Editing a minibinder against a PPC domain-containing protein

The target was a PPC domain-containing protein from Opisthokonta.

Target sequence: MAEKQGFDFAIIPSNTTSYVLRVQPGQEIVGALTWFAKRARMRAGFVQTCVGSVSEAVIRMASATADTDQANHIKRVEGCHEIVSLVGTLAVDEDLSYKQHLHVCLSDKDGNTIGGHVISLKVFTTAEIVLGECKQLVFSRPHDPQTGYGELHVGARDPDGLDSTAHAPPSPKKPKEA

Starting binder sequence: GKVDLSQIVSKAKDPGKLFDVGIDLFDALDESDFSEKDKELIRKHYNYILRQRHFYKKYPGELKKSLDLLKKIIEKIN

Predicted starting complex, target first:
Amino acid sequence: MAEKQGFDFAIIPSNTTSYVLRVQPGQEIVGALTWFAKRARMRAGFVQTCVGSVSEAVIRMASATADTDQANHIKRVEGCHEIVSLVGTLAVDEDLSYKQHLHVCLSDKDGNTIGGHVISLKVFTTAEIVLGECKQLVFSRPHDPQTGYGELHVGARDPDGLDSTAHAPPSPKKPKEA
Amino acid sequence: GKVDLSQIVSKAKDPGKLFDVGIDLFDALDESDFSEKDKELIRKHYNYILRQRHFYKKYPGELKKSLDLLKKIIEKIN
């Protein structure tokens, strides 16, 4: 039985390209990032920096177990908050679904902070966001049976557009010979 | 307005184009007046084609056959 305690990280160098957007009052940040990633054809994105404010947020708090019912840890954050940090990755799977994994830290009028896994962030006055794209990479989030979640997979981007992700489906039946 | 999904599908002239064409197709599909059931059917067929892109590099004629079948499905639904 193979030993599983060693590290086996993919080591793929990449250049980055930066994009900048301003999310306007009342707009929701996760949706804005999805829209932007689609239009820019981003395959391996990350939030480089974000400054701004939200009027409300929905976040998932830490859970006691990896397979916990996520609904029990959802918190609605009401009222205006400063965005102290927003970080994470933007992936797209082979079914063309866009997956973000974002964490936020928010501060209220008294400087108290709350943070967690982002579900939604509604902008109060502005959010100025710098996105990076790893031009030579593809991010995807295939199902991981060890955790029960879609977890980040990092692959190389093929300049001919024939990238593969972590789980290639079985090949179709060989076509009949002519 | 009427969306010509078949014209979008036709832009996938080789397997390397399938991802970007798929993004355009799914955007147009989201804006279309197809039922959600029909949208899901079209997405499922396209996703199957997309996931087989390395097979289509080896057997290029099979890509055209698969896309032509999808176009027929779209036409019958419309």
């Amino acid at each position: 039985m193979a030993e599983k305690q060693g590290f086996d990280f993919a080591i793929i160098p990449s250049n980055t390209t930066s994009y900048v957007l301003r999310v306007q009052p009342g707009q929701e940040i996760v949706g804005a990032l999805t829209w932007f990633a689609k239009r820019a054809r981003m395959r391996a994105g990350f939030v480089q920096t974000c400054v701004g404010s939200v009027s409300e947020a929905v976040i998932r708090m830490a859970s006691a177990t990896a397979d916990t019912d996520q609904a029990n840890h959802i918190k609605r954050v009401e009222g205006c908050h400063e965005i102290v940090s927003l970080v994470g990755t933007l992936a797209v799977d082979e079914d063309l679904s866009y997956k973000q994994h974002l964490h936020v830290c928010l501060s209220d009028k008294d400087g108290n902070t709350i943070g967690g896994h982002v579900i939604s962030l509604k902008v109060f006055t502005t959010a100025e966001i710098v996105l990076g794209e790893c031009k030579q990479l593809v991010f995807s989030r295939p199902h991981d049976p060890q955790t029960g979640y879609g977890e980040l997979h990092v692959g190389a981007r093929d300049p001919d557009g024939l990238d593969s992700t972590a789980h290639a489906p079985p090949s179709p039946k060989k076509p009949k010979e002519a | 307005g009427k969306v010509d999904l078949s014209q979008i599908v036709s832009k996938a002239k080789d397997p390397g184009k399938l991802f970007d064409v798929g993004i355009d197709l799914f955007d147009a599909l989201d804006e279309s007046d197809f039922s959600e059931k029909d949208k899901e059917l079209i997405r499922k067929h396209y996703n199957y084609i997309l996931r087989q892109r390395h097979f289509y590099k080896k057997y290029p004629g099979e890509l055209k056959k698969s896309l032509d079948l999808l176009k027929k499905i779209i036409e019958k639904i419309n």

All structures and binding effects here are predictions, as none of these binders was made or tested.

Design 1 carried I23L and R51W. In the starting binder, which served as the first reference, Ile23 on the second helix lay against target Lys38, Arg41, Leu96 and Tyr98, while Arg51 on the third helix touched target Pro169. Predicted affinity rose, and this design became the reference. Leu23 kept those neighbours except Lys38, and Trp51 only brushed Pro169 and Pro170. Binder Asp27 moved its salt bridge from Lys38 to Arg41, Asp30 took up Lys38, and Asp20 lost Arg41. Leucine generally suits a helix better than isoleucine, which may have helped, but neither edit was tried alone.

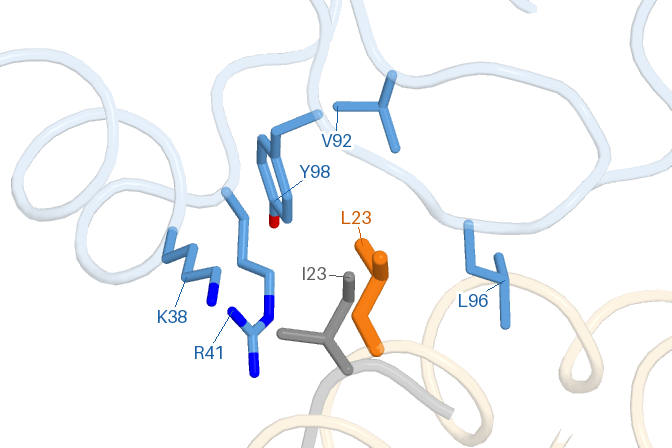
I23L, with the old side chain in gray, the new one in orange and target Lys38, Arg41, Val92, Leu96 and Tyr98 in blue. The close-ups each come from a single predicted structure, whose polar contacts are dashed; some don't hold up in repeat predictions, and the text doesn't count them.

Design 2 introduced D20M and Q52K, at binder positions that by now had no lasting contact with the target. It outperformed the reference in silico and replaced it. Met20 settled against target Arg41, Lys52 found no partner, and binder His54 gained packing and a backbone hydrogen bond with target Leu162. Methionine can lie along the hydrocarbon stem of an arginine, a plausible source of the gain, though the two edits were not separated.

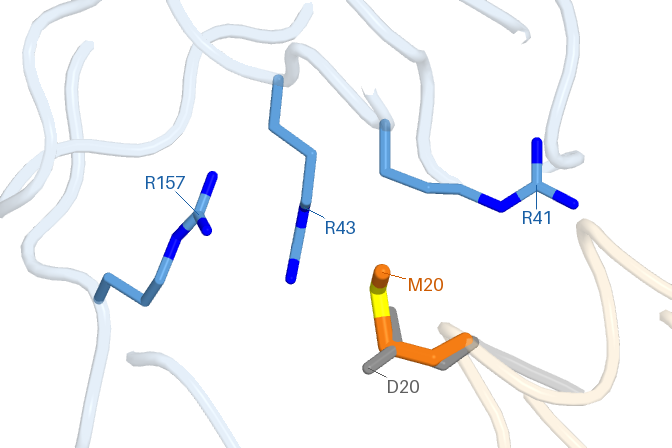
D20M with target Arg41, Arg43 and Arg157.

Design 3 made the single edit D24L on the second helix, where Asp24 formed a salt bridge with target Arg41. The modelled interface deteriorated sharply. Leu24 hardly reached the arginine and could not balance its charge, so the missing ion pair was the likely cause.

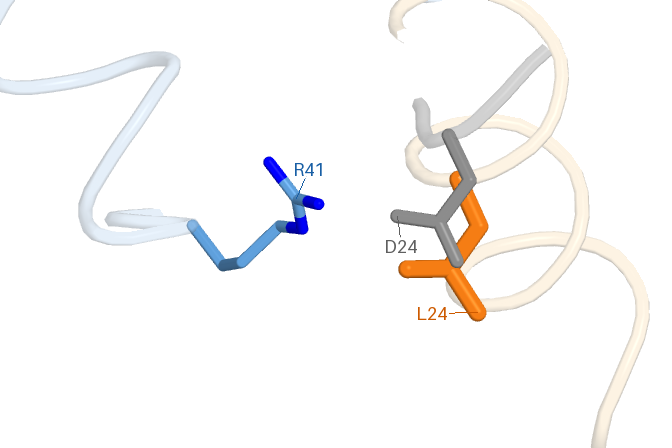
D24L with target Arg41.

Design 4 combined L23I and W51K. Leu23 rested on target Arg41, Leu96 and Tyr98, and Trp51, in the current reference, on target Ser171 and Pro172. The result was far inferior by the score. Ile23 and binder Asp27 both lost their hold on Arg41, while Lys51 made no stable contact. Binder His45 and Tyr48 also let go of the target's proline-rich tail. Lysine lacks a flat ring to lay against proline, which may have loosened the tail, but either edit could have been responsible.

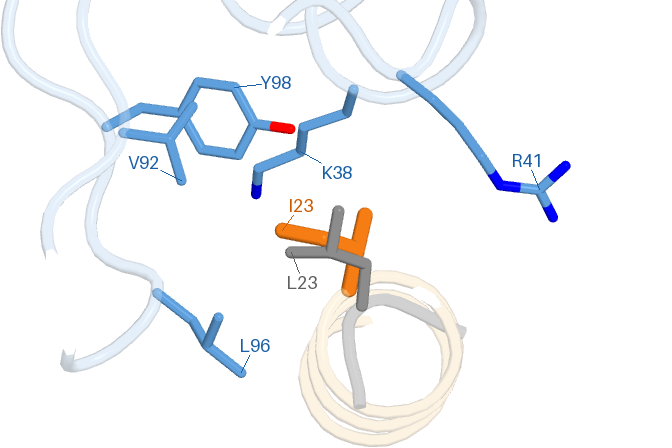
L23I with target Lys38, Arg41, Val92, Leu96 and Tyr98.

Design 5 paired F26I with I73E. Phe26 on the second helix touched target Leu96, and Ile73 on the fourth touched target Ala178. Predicted affinity fell steeply. Both new residues kept those partners, but binder His54 lost target Leu162 and Tyr48 lost target Lys173. The contacts at the edited sites did not explain the drop; trading two large hydrophobic residues for a smaller one and a charged one may have disturbed the binder's own packing.

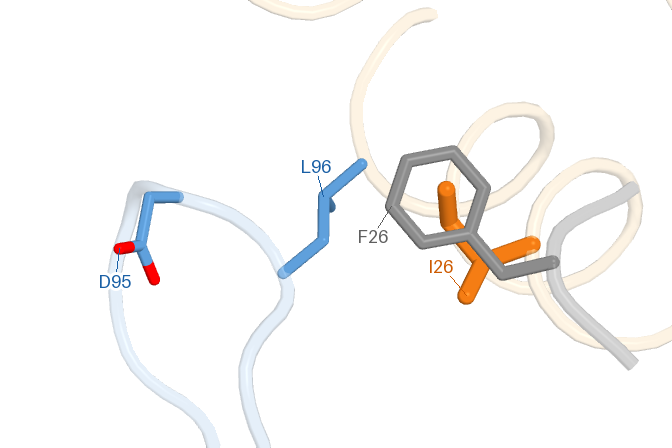
F26I with target Asp95 and Leu96.

In design 6 the edits were P15L and F19S, near the start of the second helix. Pro15 contacted target Leu162, and Phe19 sat against target Arg43, Val92 and Leu96. This design underperformed by a wide margin in silico, and its position on the target was too uncertain for contacts to be read. Serine could hardly cover the surface that a phenyl ring had, although losing the proline may also have mattered.

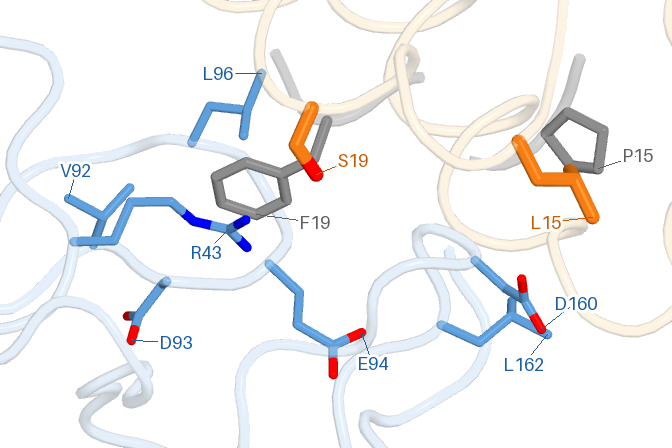
F19S and P15L with target Arg43, Val92, Asp93, Glu94, Leu96, Asp160 and Leu162.

Design 7 applied D24E and F26L to the binder residues that met target Arg41 and Leu96, respectively. The modelled interface deteriorated greatly. Leu26 still touched Leu96, but Glu24 only grazed Arg41 despite keeping the negative charge. The salt bridge may have depended on aspartate's shorter reach, and the loss of the ring at position 26 could have added to the cost.

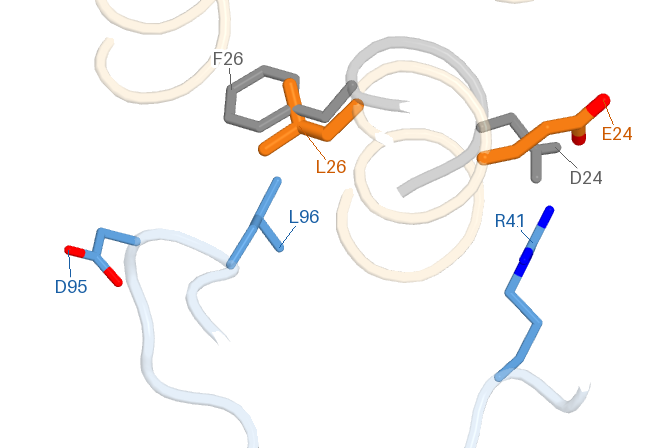
F26L and D24E with target Arg41, Asp95 and Leu96.

Design 8 brought together G16D and D27F on the second helix. Gly16 lay just at the edge of the target loop formed by Asp160, Gly161 and Leu162, and Asp27 was paired with target Arg41. Predicted affinity dropped a long way. The binder shifted on the target, leaving Phe27 against Lys38, Arg41 and Arg43 and Asp16 faintly touching Asp163 and Thr165. Binder Leu23 lost Arg41, and His45 and Tyr48 lost contacts with the tail. Removing an acid from a basic patch and adding one beside an acidic loop could each have driven the shift.

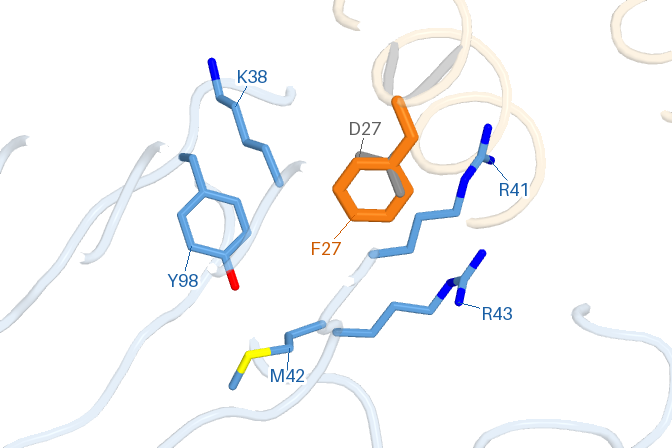
D27F with target Lys38, Arg41, Met42, Arg43 and Tyr98, with the old binder laid onto the new pose.

Design 9 changed binder Gly16 alone, through G16L, beside the same target loop. It was much inferior to the reference by the score. Leu16 packed against Asp160 and Leu162, but binder Lys57 lost its salt bridge to Asp160. The added side chain probably crowded the loop, so that a new contact displaced a more useful one.

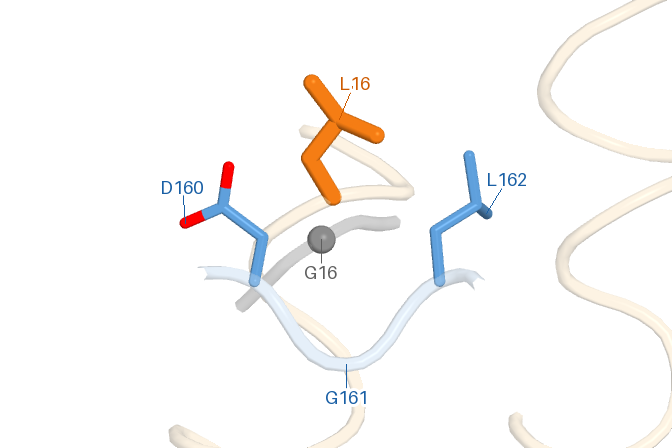
G16L with target Asp160, Gly161 and Leu162.

Design 10 contained D24S and K44R. Asp24 held its ion pair with target Arg41, while Lys44 on the third helix scarcely touched target Pro175. Predicted affinity fell, though less than with the other replacements of Asp24 so far. Ser24 hydrogen-bonded to Arg41, Arg44 remained marginal, and binder Lys57 again lost target Asp160. A neutral hydrogen bond may have been a partial substitute for the salt bridge, but the effect of K44R was not isolated.

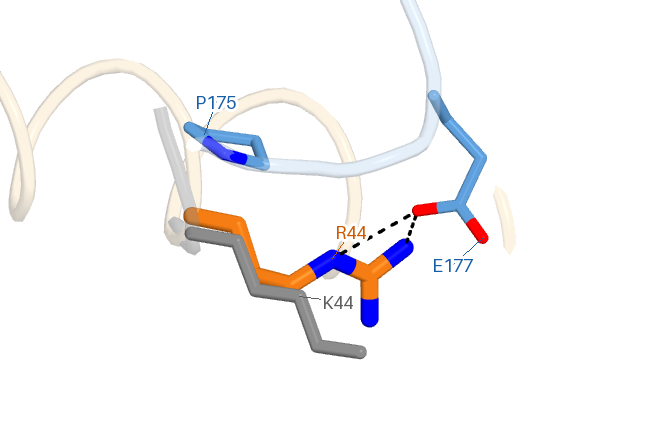
K44R with target Pro175 and Glu177.

Design 11 tried L23Y and D27E. Leu23 lay on target Arg41, Leu96 and Tyr98, and Asp27 shared in binding Arg41. The design heavily underperformed in silico. Tyr23 left Tyr98 and reached Arg43 and Val92, while Glu27 formed salt bridges with both Arg39 and Arg41. Meanwhile binder Phe19 lost Val92, Tyr46 lost Leu96, and His54 lost its hydrogen bond to Leu162. The bulky tyrosine may have intruded on its neighbours' space, though a cost from the longer acid could not be excluded.

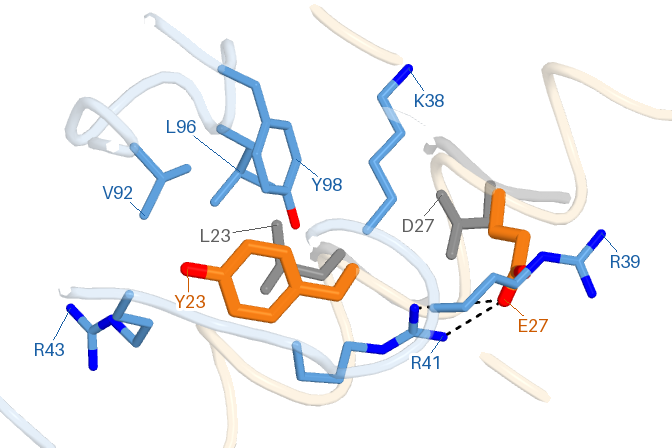
L23Y and D27E with target Lys38, Arg39, Arg41, Arg43, Val92, Leu96 and Tyr98.

Design 12 placed G16E where the binder's glycine skirted target residues 160 to 162. The modelled interface deteriorated, although less than with leucine. Glu16 packed on Asp160 and Leu162, while binder Lys57 lost Asp160 and Tyr48 lost target Lys173. Since both leucine and glutamate broke the same salt bridge, lack of room seemed a better explanation than charge alone.

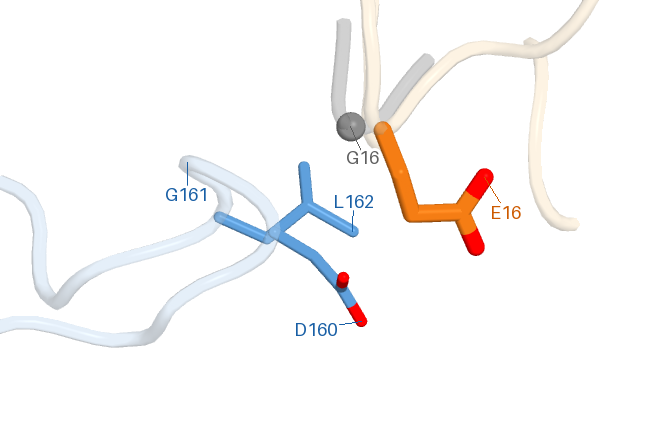
G16E with target Asp160, Gly161 and Leu162.

Design 13 joined L23V to W51K, replacing the leucine on target Arg41, Leu96 and Tyr98 and the tryptophan on target Ser171 and Pro172. Predicted affinity fell markedly. Val23 made only glancing contacts and Lys51 none that persisted, while binder His45, Tyr46 and Tyr48 all lost partners. Valine was probably too short for the site. Because W51K also appeared in design 4, it remained a possible cause of both declines.

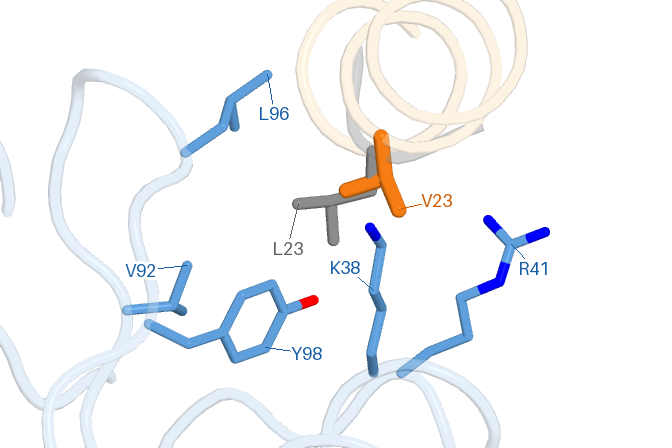
L23V with target Lys38, Arg41, Val92, Leu96 and Tyr98.

Design 14 had one edit, N47L, on the third helix. Asn47 lay against target Asp95 and hydrogen-bonded to its backbone. The modelled interface improved, making this the new reference. Leu47 gave up the hydrogen bond but packed on both Asp95 and Leu96, and binder Phe19 gained contact with target Glu94. Enclosing Leu96 more fully with nonpolar side chains was apparently worth more than the polar bond.

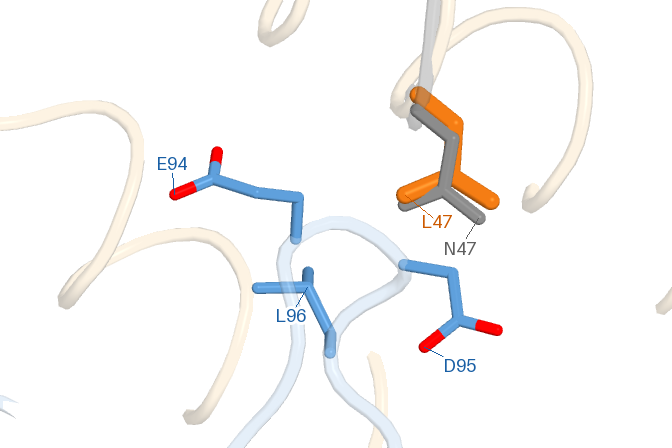
N47L with target Glu94, Asp95 and Leu96.

Design 15 carried L41I and K52Q on the binder's third helix, where neither Leu41 nor Lys52 engaged the target consistently. Predicted affinity was essentially unchanged, and the reference was kept. Neither new residue found a partner, which probably explains why these mild edits were tolerated. The return to glutamine also suggested that Met20, more than Lys52, lay behind the gain in design 2.

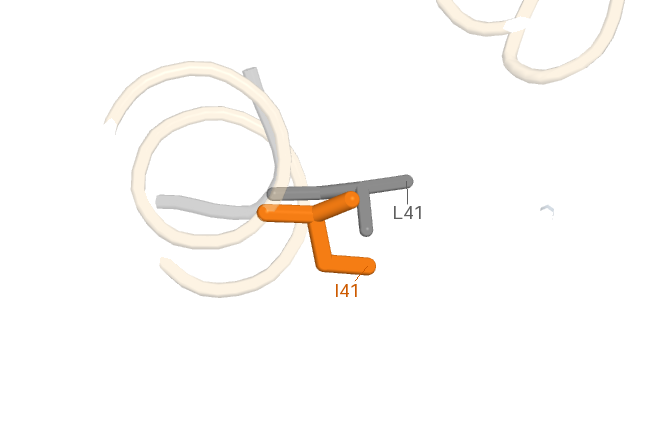
L41I, with no target residue near enough to be drawn.

Design 16 combined G22M and D24E on the second helix. Gly22 was only just in touch with target Leu96, and Asp24 was paired with target Arg41. The design was far inferior by the score, and no reliable binding arrangement emerged. Methionine may have found too little room, but D24E had already featured in a large decline, so the cause stayed unresolved.

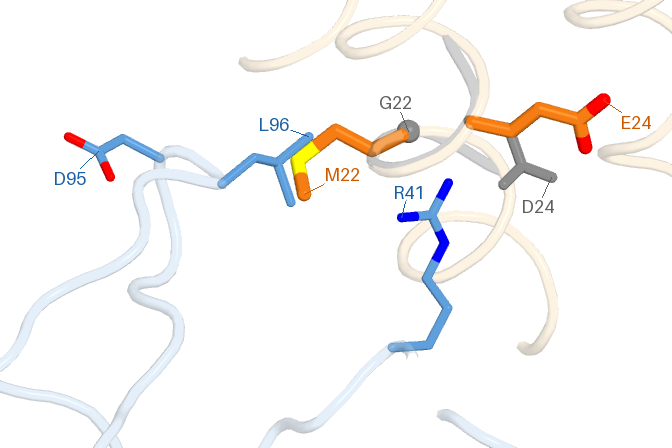
G22M and D24E with target Arg41, Asp95 and Leu96, with the variant laid onto the earlier design's pose.

Design 17 made the edit L47G, at the binder leucine covering target Asp95 and Leu96. It underperformed the reference in silico. Gly47 had no lasting target contact, and binder Phe19 lost target Glu94. This supported the inference that leucine helped through packing, although glycine may also have weakened the helix.

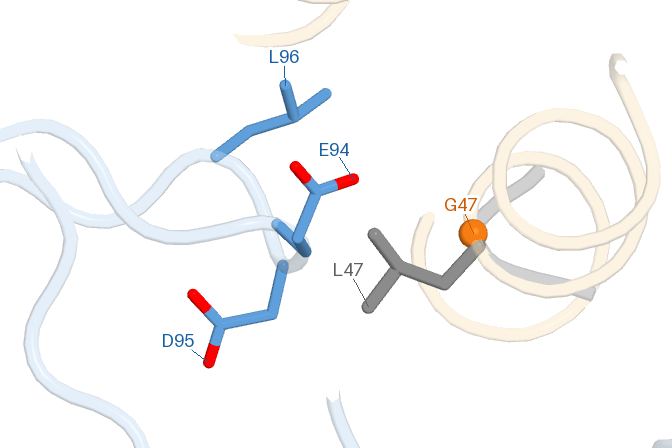
L47G with target Glu94, Asp95 and Leu96.

The best design overall was design 14, which carried D20M, I23L, N47L, R51W and Q52K. It was far superior to the starting binder by the score, and its interface was predicted with confidence.

Final binder sequence: GKVDLSQIVSKAKDPGKLFMVGLDLFDALDESDFSEKDKELIRKHYLYILWKRHFYKKYPGELKKSLDLLKKIIEKIN

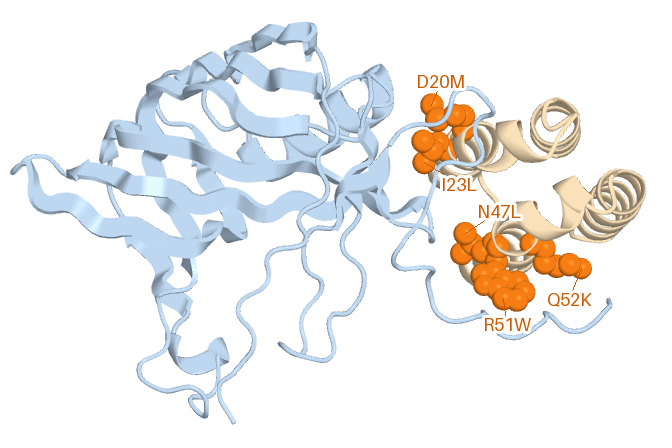
The whole final complex, with the target in pale blue, the binder in pale orange and the side chains that differ from the start as orange spheres.

The predictions favored a binder that surrounded target Leu96 with hydrophobic side chains: Phe19, Leu23, Phe26, Tyr46, Leu47 and Leu50. Leucine at 47 had the most direct support, while the preference for leucine at 23 and phenylalanine at 19 and 26 rested on paired edits. At target Arg41, they favored short acids at binder positions 24 and 27, with Met20 and Leu23 packed alongside and Asp30 paired with nearby target Lys38.

Around the rim, the favored design set binder Arg53 against target Glu94, His54 against Leu162 and Lys57 against Asp160, and laid the rings of His45, Tyr48 and Trp51 along the target's proline-rich tail. The predictions argued against replacing binder Asp24, even with glutamate, and against adding a side chain at Gly16. With less certainty, they also disfavored bulk at Gly22, a shorter or much larger residue at 23, and lysine in place of Trp51.